Designing a minibinder against an ATP-dependent DNA ligase family protein

The target is an ATP-dependent DNA ligase family profile domain-containing protein from a Gemmatimonadales bacterium. Its binding site spans a helix and neighbouring strands and loops, mixing hydrophobic side chains with polar and charged groups.

Target sequence, possibly one domain of the protein: MPTSSHPKPSDLRRAAGLPHINPLVLVSRTDPFDNPDWLFEPKYDGFRGILYTSSLGCEIRSRRDFQFDRFGDLCNRIAGVLGQREAILDGEIVALNRQGKPVFRDLIRGQGFIAFAAFDLLWLDGTDLRSQPLAERKRLLGDLLPEDTGPLYKILTLEEHGRALFSAIKKMDLEGIVAKRKADPYTPATQWSKIKNPGYSQGEGRGDLFRPRERRRAERVTE

Starting binder, 65 residues: MEEQVIVAENLTIKGRKVNAVLVVDEDGEVYLKLVDADTGEVLEILDDPDEMNEFWFQLERGFFR

Predicted structure:
Amino acid sequence: MPTSSHPKPSDLRRAAGLPHINPLVLVSRTDPFDNPDWLFEPKYDGFRGILYTSSLGCEIRSRRDFQFDRFGDLCNRIAGVLGQREAILDGEIVALNRQGKPVFRDLIRGQGFIAFAAFDLLWLDGTDLRSQPLAERKRLLGDLLPEDTGPLYKILTLEEHGRALFSAIKKMDLEGIVAKRKADPYTPATQWSKIKNPGYSQGEGRGDLFRPRERRRAERVTE
Amino acid sequence: MEEQVIVAENLTIKGRKVNAVLVVDEDGEVYLKLVDADTGEVLEILDDPDEMNEFWFQLERGFFR
Repeated sequence: MPTSSHPKPSDLRRAAGLPHINPLVLVSRTDPFDNPDWLFEPKYDGFRGILYTSSLGCEIRSRRDFQFDRFGDLCNRIAGVLGQREAILDGEIVALNRQGKPVFRDLIRGQGFIAFAAFDLLWLDGTDLRSQPLAERKRLLGDLLPEDTGPLYKILTLEEHGRALFSAIKKMDLEGIVAKRKADPYTPATQWSKIKNPGYSQGEGRGDLFRPRERRRAERVTE
Repeated sequence: MEEQVIVAENLTIKGRKVNAVLVVDEDGEVYLKLVDADTGEVLEILDDPDEMNEFWFQLERGFFR
């Protein structure tokens, strides 16, 4: 096997003095609820990503901490939008159709407008934000984003009314919602709750999307 | 019991200050109601899923600031 002459990309986190982020896990919950101490957001169907950016460059890491090389162009555009600011964002990589709706099939196929739907800010200009309440991190995220961000935007978040949001999500045929406590820090003990839409149409036939050229006999509906 | 939830306030739409309100009525029907932020006048009802999706994602992307 010939050895690659291409140097491996530097680890941006190490070079910029940024911490390794372990993404918060989501725990399943069956029913939506209302609570004034909680925030509720759409759960968008895509790939979880932790985005690291600074004057030294940009990288996006997967939920399992692999570098997302295929999204290098997305990362570079976001770094440009943020003006070389030092930041760590938590979000979902999505492919948007012409109406702006996330379409998971398009993401898998590299189609649509690829965007980063941000829902948390964990680091800004030398300051670790993980110990601050989610509500404050959300406020700072809003302050960071330019008015027209192109491939970077903040997902809409509602206080208290998880049941109404879930009703809207079902009507719009979206994946579900995520419930988060307003006062929670970003720590391994913190749990975000996911509440899935059982009627979500894009969940059907998901196996076919990952194996486009071959299908198992039991998965073919036309037989 | 009808539920009304403000999802965004003071949007700029066609030169007017608009609030977007999510409504879940007593029959379980779901829609967005766009109202004049100063008077409460109902300006538009978005009750088709495609219309709701389009508005929702435009709102998230800052189209009405």

The binder's strands initially lie against target Leu158, His161, Ala164 and Ala168, while its helix reaches from target Met172 across Tyr44 to Tyr153. All structures and changes in binding here come from computation, not measurement. Each trial edits the incumbent, the best design so far.

1. Problem: What follows from I45V in the binder's fourth strand and N53H in its helix? Solution: The pair is predicted to strengthen binding, and both edits are carried forward. Position 45 has no lasting target contact before or after. Binder Asn53 touches target Lys101 and Met172 and hydrogen-bonds to the latter's backbone. His53 bonds to the backbone of target Gln99 instead and extends its packing to Gly100 and Leu174. Nearby, binder Trp56 and Phe57 lose contact with target Tyr44, and Phe57 moves toward target Leu96 and Tyr153. The histidine ring plausibly fills this space better, though neither edit is tested alone.

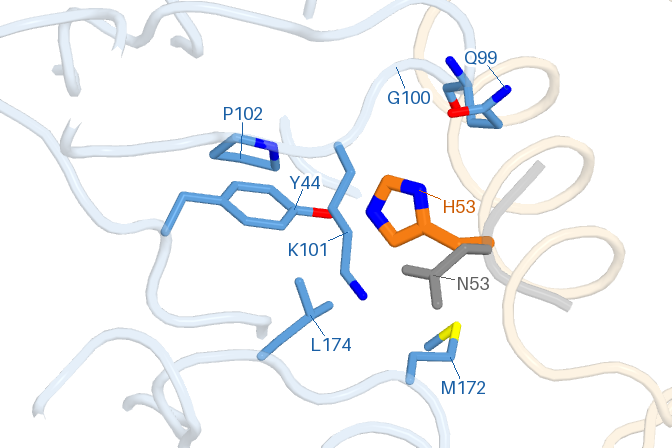
N53H near target Gln99, Gly100, Met172 and Leu174, with the old side chain gray, the new one orange and target residues blue. Dashes in these pictures mark polar contacts in a single prediction; some don't hold up in repeat predictions, and the text doesn't count them.

2. Problem: How does the binder fare with H53Q and W56F in its helix? Solution: It underperforms badly in silico, and the incumbent stays. Binder Trp56 normally covers target Pro42, Leu156, Leu165 and Met172. A smaller ring may underfill that hydrophobic patch while glutamine gives up the flat surface of binder His53, but the variant cannot be placed reliably enough to check.

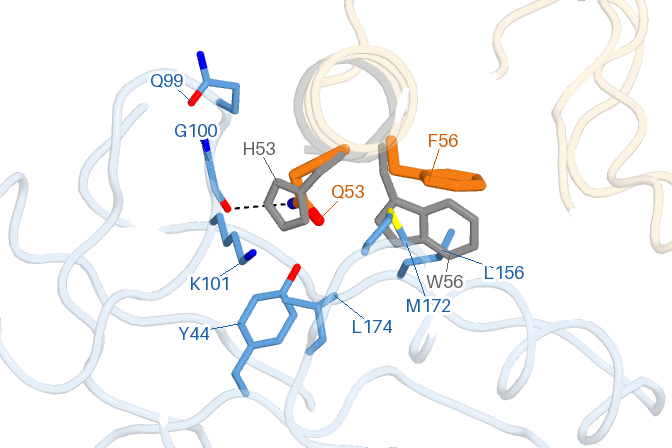
H53Q and W56F with target Gln99, Leu156 and Met172.

3. Problem: What happens with V5F in the first strand plus F57L and R61Y in the helix? Solution: Binding is predicted to weaken sharply, and the edits are dropped. In the incumbent, Val5 meets target His161, Phe57 rests against target Leu96, Gly100 and Tyr153, and Arg61 hydrogen-bonds to the target backbone at Asp148 and Gly150. Added bulk, a lost ring or lost hydrogen-bond donors could each matter, and no dependable complex emerges to distinguish them.

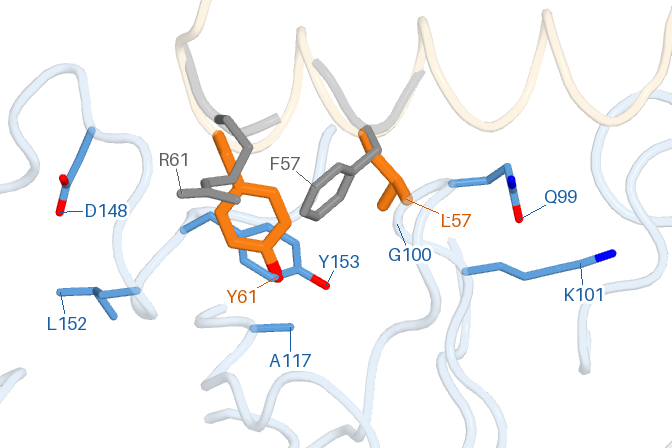
R61Y and F57L overlaid on the earlier pose, near target Gly100, Asp148 and Tyr153.

4. Problem: What do Y31M in the third strand and L59F in the helix do? Solution: Together they greatly underperform the incumbent in silico. Binder Tyr31 only grazes target Lys171, while binder Leu59 sits against target Leu156. A rigid ring might disturb that leucine pairing, but the variant's placement is uncertain, and these modest contacts do not explain so large a loss.

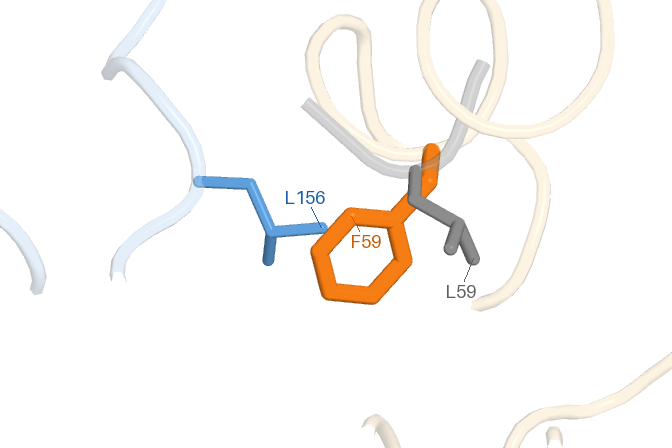
L59F superimposed on the earlier pose beside target Leu156.

5. Problem: What is the effect of R61H alone, at the end of the helix? Solution: It is predicted to weaken binding, so arginine stays. Binder His61 still touches target Tyr153 but loses the hydrogen bonds to the target backbone at Asp148 and Gly150. Binder His53, Phe57 and Leu59 also shed some packing. Arginine's length and multiple donors probably suit this loop's carbonyls better than a short ring does.

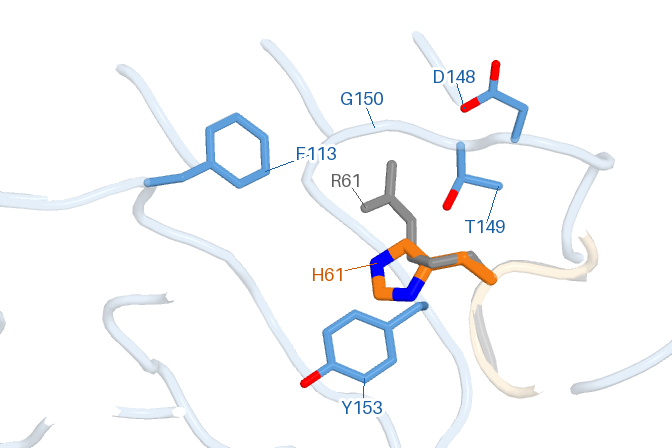
R61H with target Asp148, Gly150 and Tyr153.

6. Problem: How does the helix respond to M52F with F57R? Solution: The variant underperforms by a wide margin in silico and is set aside. No trustworthy arrangement is found for it. Binder Met52 ordinarily lies along target Lys171 and Met172, where phenylalanine may be too rigid. Arginine at 57 would bring charge to the largely nonpolar surface of target Leu96 and Tyr153. Either edit could be responsible.

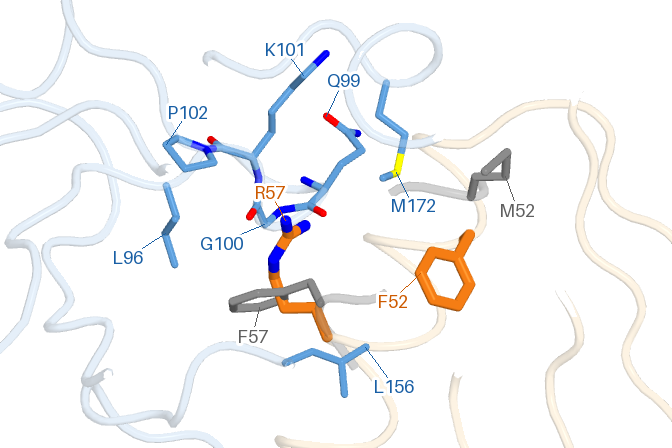
M52F and F57R laid onto the earlier pose, near target Leu96, Gly100 and Met172.

7. Problem: What comes of three helix edits, F57L, L59R and E60H? Solution: They are predicted to weaken binding greatly, and none is kept. The binder shifts, bringing both Leu57 and Arg59 against target Leu96 and Tyr153. Where binder Glu60 hydrogen-bonds to target Tyr44 and the Leu156 backbone, His60 offers only a bond from its own backbone to target Asp148. The new contacts apparently fail to replace the old fit.

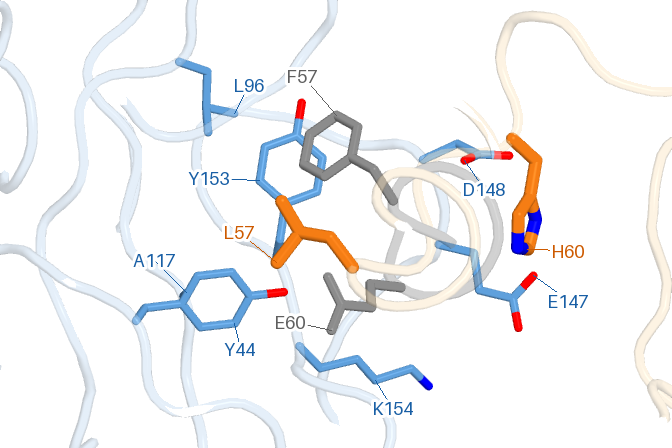
F57L and E60H among target Tyr44, Leu96, Asp148 and Tyr153.

8. Problem: What does P49L do near the start of the helix? Solution: This single edit underperforms severely in silico, so proline remains. Binder Pro49 leans on target Lys171, whereas the leucine variant finds no convincing position. Proline restricts the backbone and often suits a helix's first turn, so its shape may matter more here than extra hydrophobic surface.

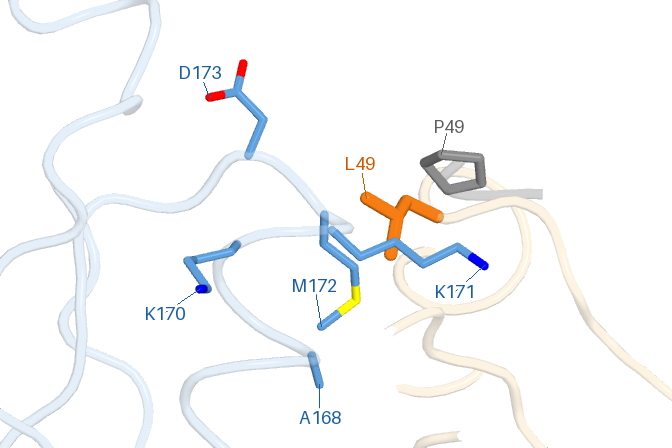
P49L overlaid on the earlier pose, beside target Lys170, Lys171 and Met172.

9. Problem: How does E60Q, an acid-to-amide edit in the helix, compare? Solution: It outperforms the incumbent in silico and takes its place. Binder Gln60 keeps glutamate's hydrogen bonds to target Tyr44 and the Leu156 backbone, along with packing against target Tyr44, Tyr153, Ile155 and Leu156. Binder Trp56 even loses touch with target Pro42, so contacts alone do not explain the gain. A neutral amide probably costs less to bury among these side chains than a charged carboxylate.

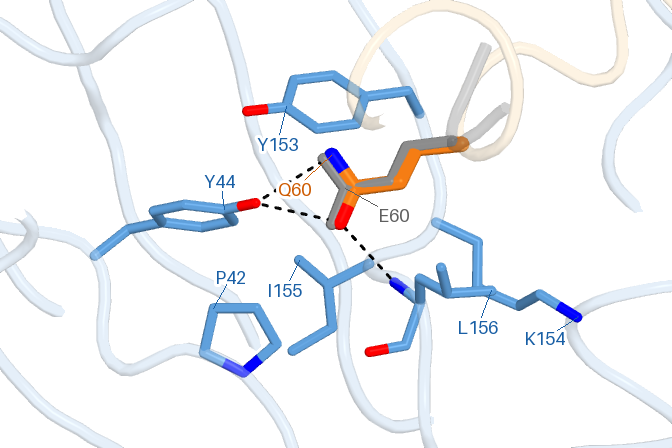
E60Q with target Tyr44, Tyr153, Ile155 and Leu156.

10. Problem: What results from Q60Y with G62Q in the following loop? Solution: A large weakening of binding is predicted, and the incumbent stands. Binder Tyr60 hydrogen-bonds to the target backbone at Leu156 and Thr157 but leaves target Tyr44 and Tyr153. Binder Gln62 loses glycine's faint contact with target Glu147, and binder His53 and Arg61 lose bonds to the target backbone. Tyrosine's bulk or a less flexible loop may unsettle the helix.

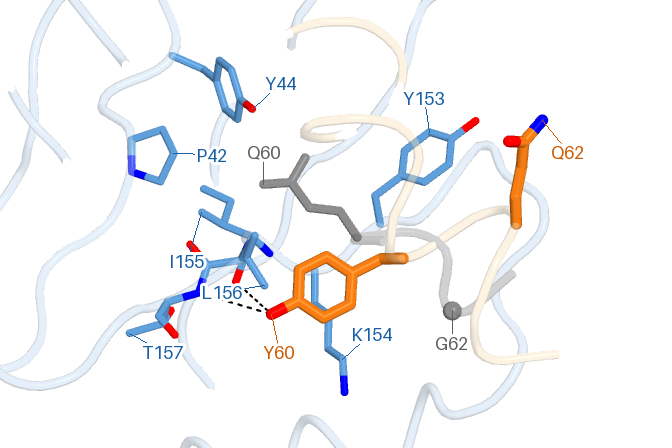
Q60Y and G62Q near target Tyr44, Tyr153, Leu156 and Thr157.

11. Problem: What about V30Q in the third strand with M52W in the helix? Solution: In silico the pair underperforms heavily and is discarded. Binder Val30 nestles against target Ser167, Ala168 and Lys171, and binder Met52 meets the same target helix. Larger side chains may crowd this junction, although there is no reliable model of the variant complex to show it.

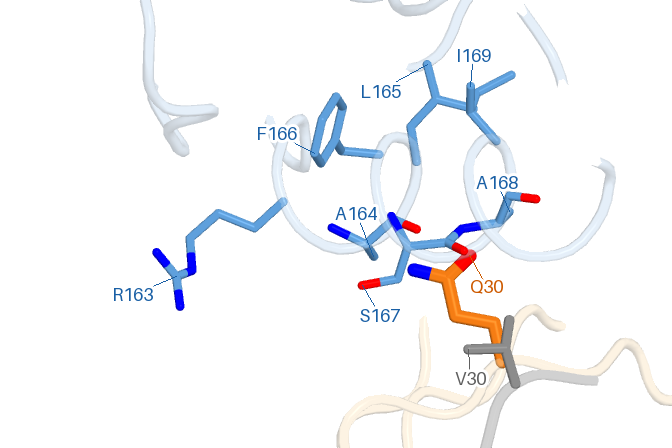
V30Q superimposed on the earlier pose, near target Ala164, Ser167 and Ala168.

12. Problem: How do V30A, H53E and E54S act together? Solution: They are predicted to weaken binding and are not retained. Binder Ala30 keeps its backbone bond to target Lys171 but no longer packs against it, and binder Ser54 loses contact with target Gln99. Binder Glu53 forms a salt bridge with target Lys101 while giving up histidine's contacts with target Gln99, Gly100 and Leu174. Even with another bridge, from binder Glu29 to target Lys171, charge pairing seems not to repay the lost packing.

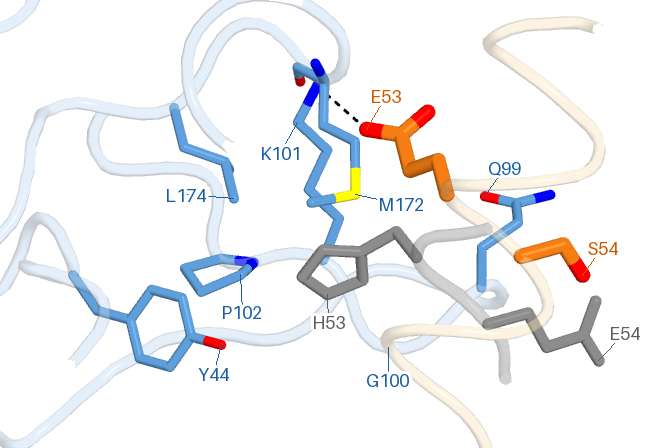
H53E and E54S with target Gln99, Lys101 and Leu174.

13. Problem: What changes with E54A in the helix and F63Y in the terminal loop? Solution: Predicted binding is about the same, so the incumbent stays. Binder Ala54 only brushes target Gln99, against which glutamate packs, and binder Tyr63 loses phenylalanine's marginal contact with target Glu147. Both positions appear tolerant, unless the effects cancel.

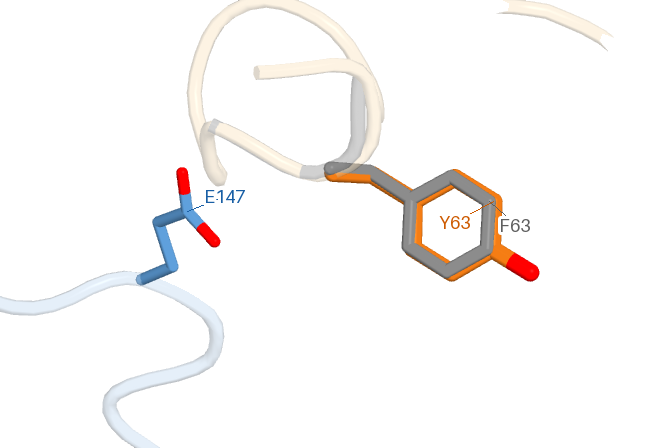
F63Y beside target Glu147.

14. Problem: What if H53N restores the starting residue alongside Q60Y? Solution: The combination markedly underperforms in silico, falling far behind the incumbent. Binder Asn53 regains its bond to the backbone of target Met172 but lacks histidine's wider packing. Binder Tyr60 touches target Tyr44 and Tyr153 through Leu156 without making glutamine's hydrogen bonds. Both losses may contribute.

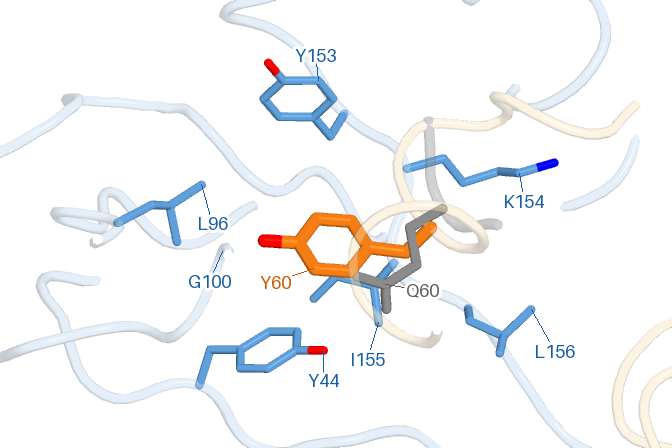
Q60Y among target Tyr44, Tyr153, Lys154 and Leu156.

15. Problem: What is the effect of D50N, early in the helix? Solution: The variant is roughly level with the incumbent in silico and is not adopted. Binder Asp50 scarcely reaches target Gln99, and Asn50 has no persistent partner, suggesting that this charge contributes little.

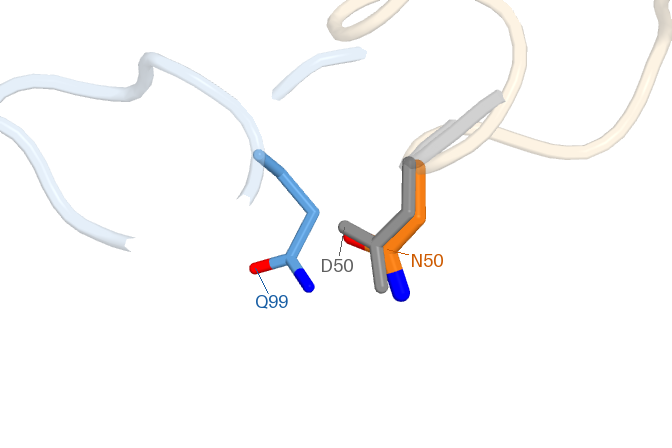
D50N beside target Gln99.

16. Problem: Where do V5N, E54K and Q60Y leave the design? Solution: They are predicted to weaken binding drastically, so the incumbent holds. Binder Asn5 adds a hydrogen bond to target His161, and binder Lys54 still meets target Gln99. Binder Tyr60, however, loses all of glutamine's steady contacts, and binder Glu3, Phe57 and Arg61 lose some of theirs. Q60Y recurs in strongly underperforming variants, making it a likely cause, though it is not isolated.

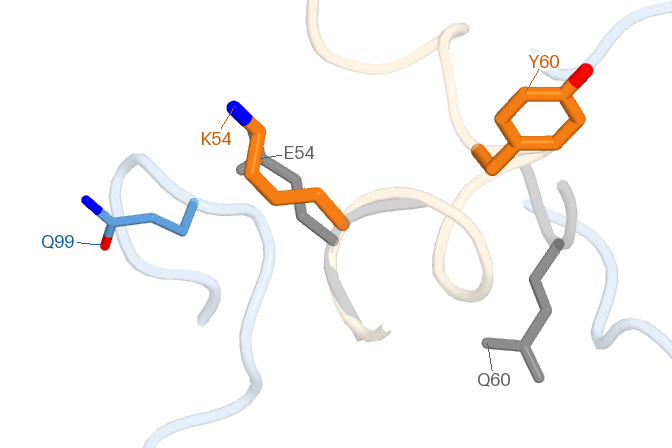
Q60Y and E54K with target Gln99, the old binder laid onto the new pose.

17. Problem: How do the loop edits D27K and F63Y fare with E54M in the helix? Solution: The variant outperforms the incumbent in silico, and all three edits are kept. Position 27 has no steady target contact in either form, and binder Tyr63 again gives up a faint one. Binder Met54 lies against target Gln99 as glutamate does, now without a charge, while binder Arg65 gains a salt bridge to target Glu147. That bridge, methionine's packing or the less negative overall charge could help, but the credit cannot be divided.

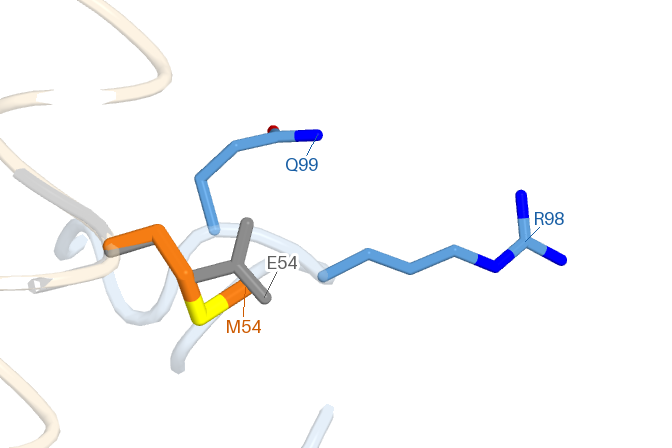
E54M with target Arg98 and Gln99.

The best design comes from trial 17. It carries D27K, I45V, N53H, E54M, E60Q and F63Y, far outperforms the start in silico, and has a confidently modelled interface.

Final binder: MEEQVIVAENLTIKGRKVNAVLVVDEKGEVYLKLVDADTGEVLEVLDDPDEMHMFWFQLQRGYFR

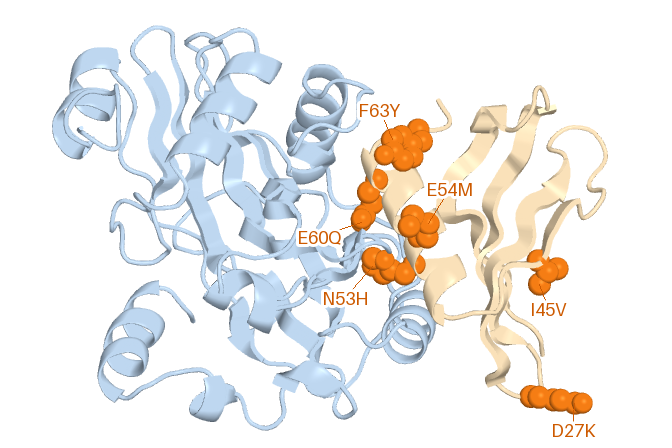
The final complex, with the target pale blue, the binder pale orange and side chains that differ from the start as orange spheres.

What does this target want from a binder? The predictions favor a helix that combines hydrophobic packing with hydrogen bonds to the target backbone. Single edits give the clearest evidence, supporting binder Pro49 against target Lys171, neutral Gln60 bonding to target Tyr44 and Leu156, and long Arg61 reaching the target loop around Gly150.

Less directly, combined edits favor binder His53 between target Gln99 and Leu174, large aromatic Trp56 over target Leu156, Leu165 and Met172, and Phe57 against target Leu96 and Tyr153. Compact Val30 and flexible Met52 on the binder appear to suit the target helix, while binder positions 27, 50, 54 and 63 leave room for variation. The predictions disfavor leucine at 49, histidine at 61, and combinations that put a ring at 52 or 60 or remove one from 53 or 57, even when new hydrogen bonds or salt bridges appear.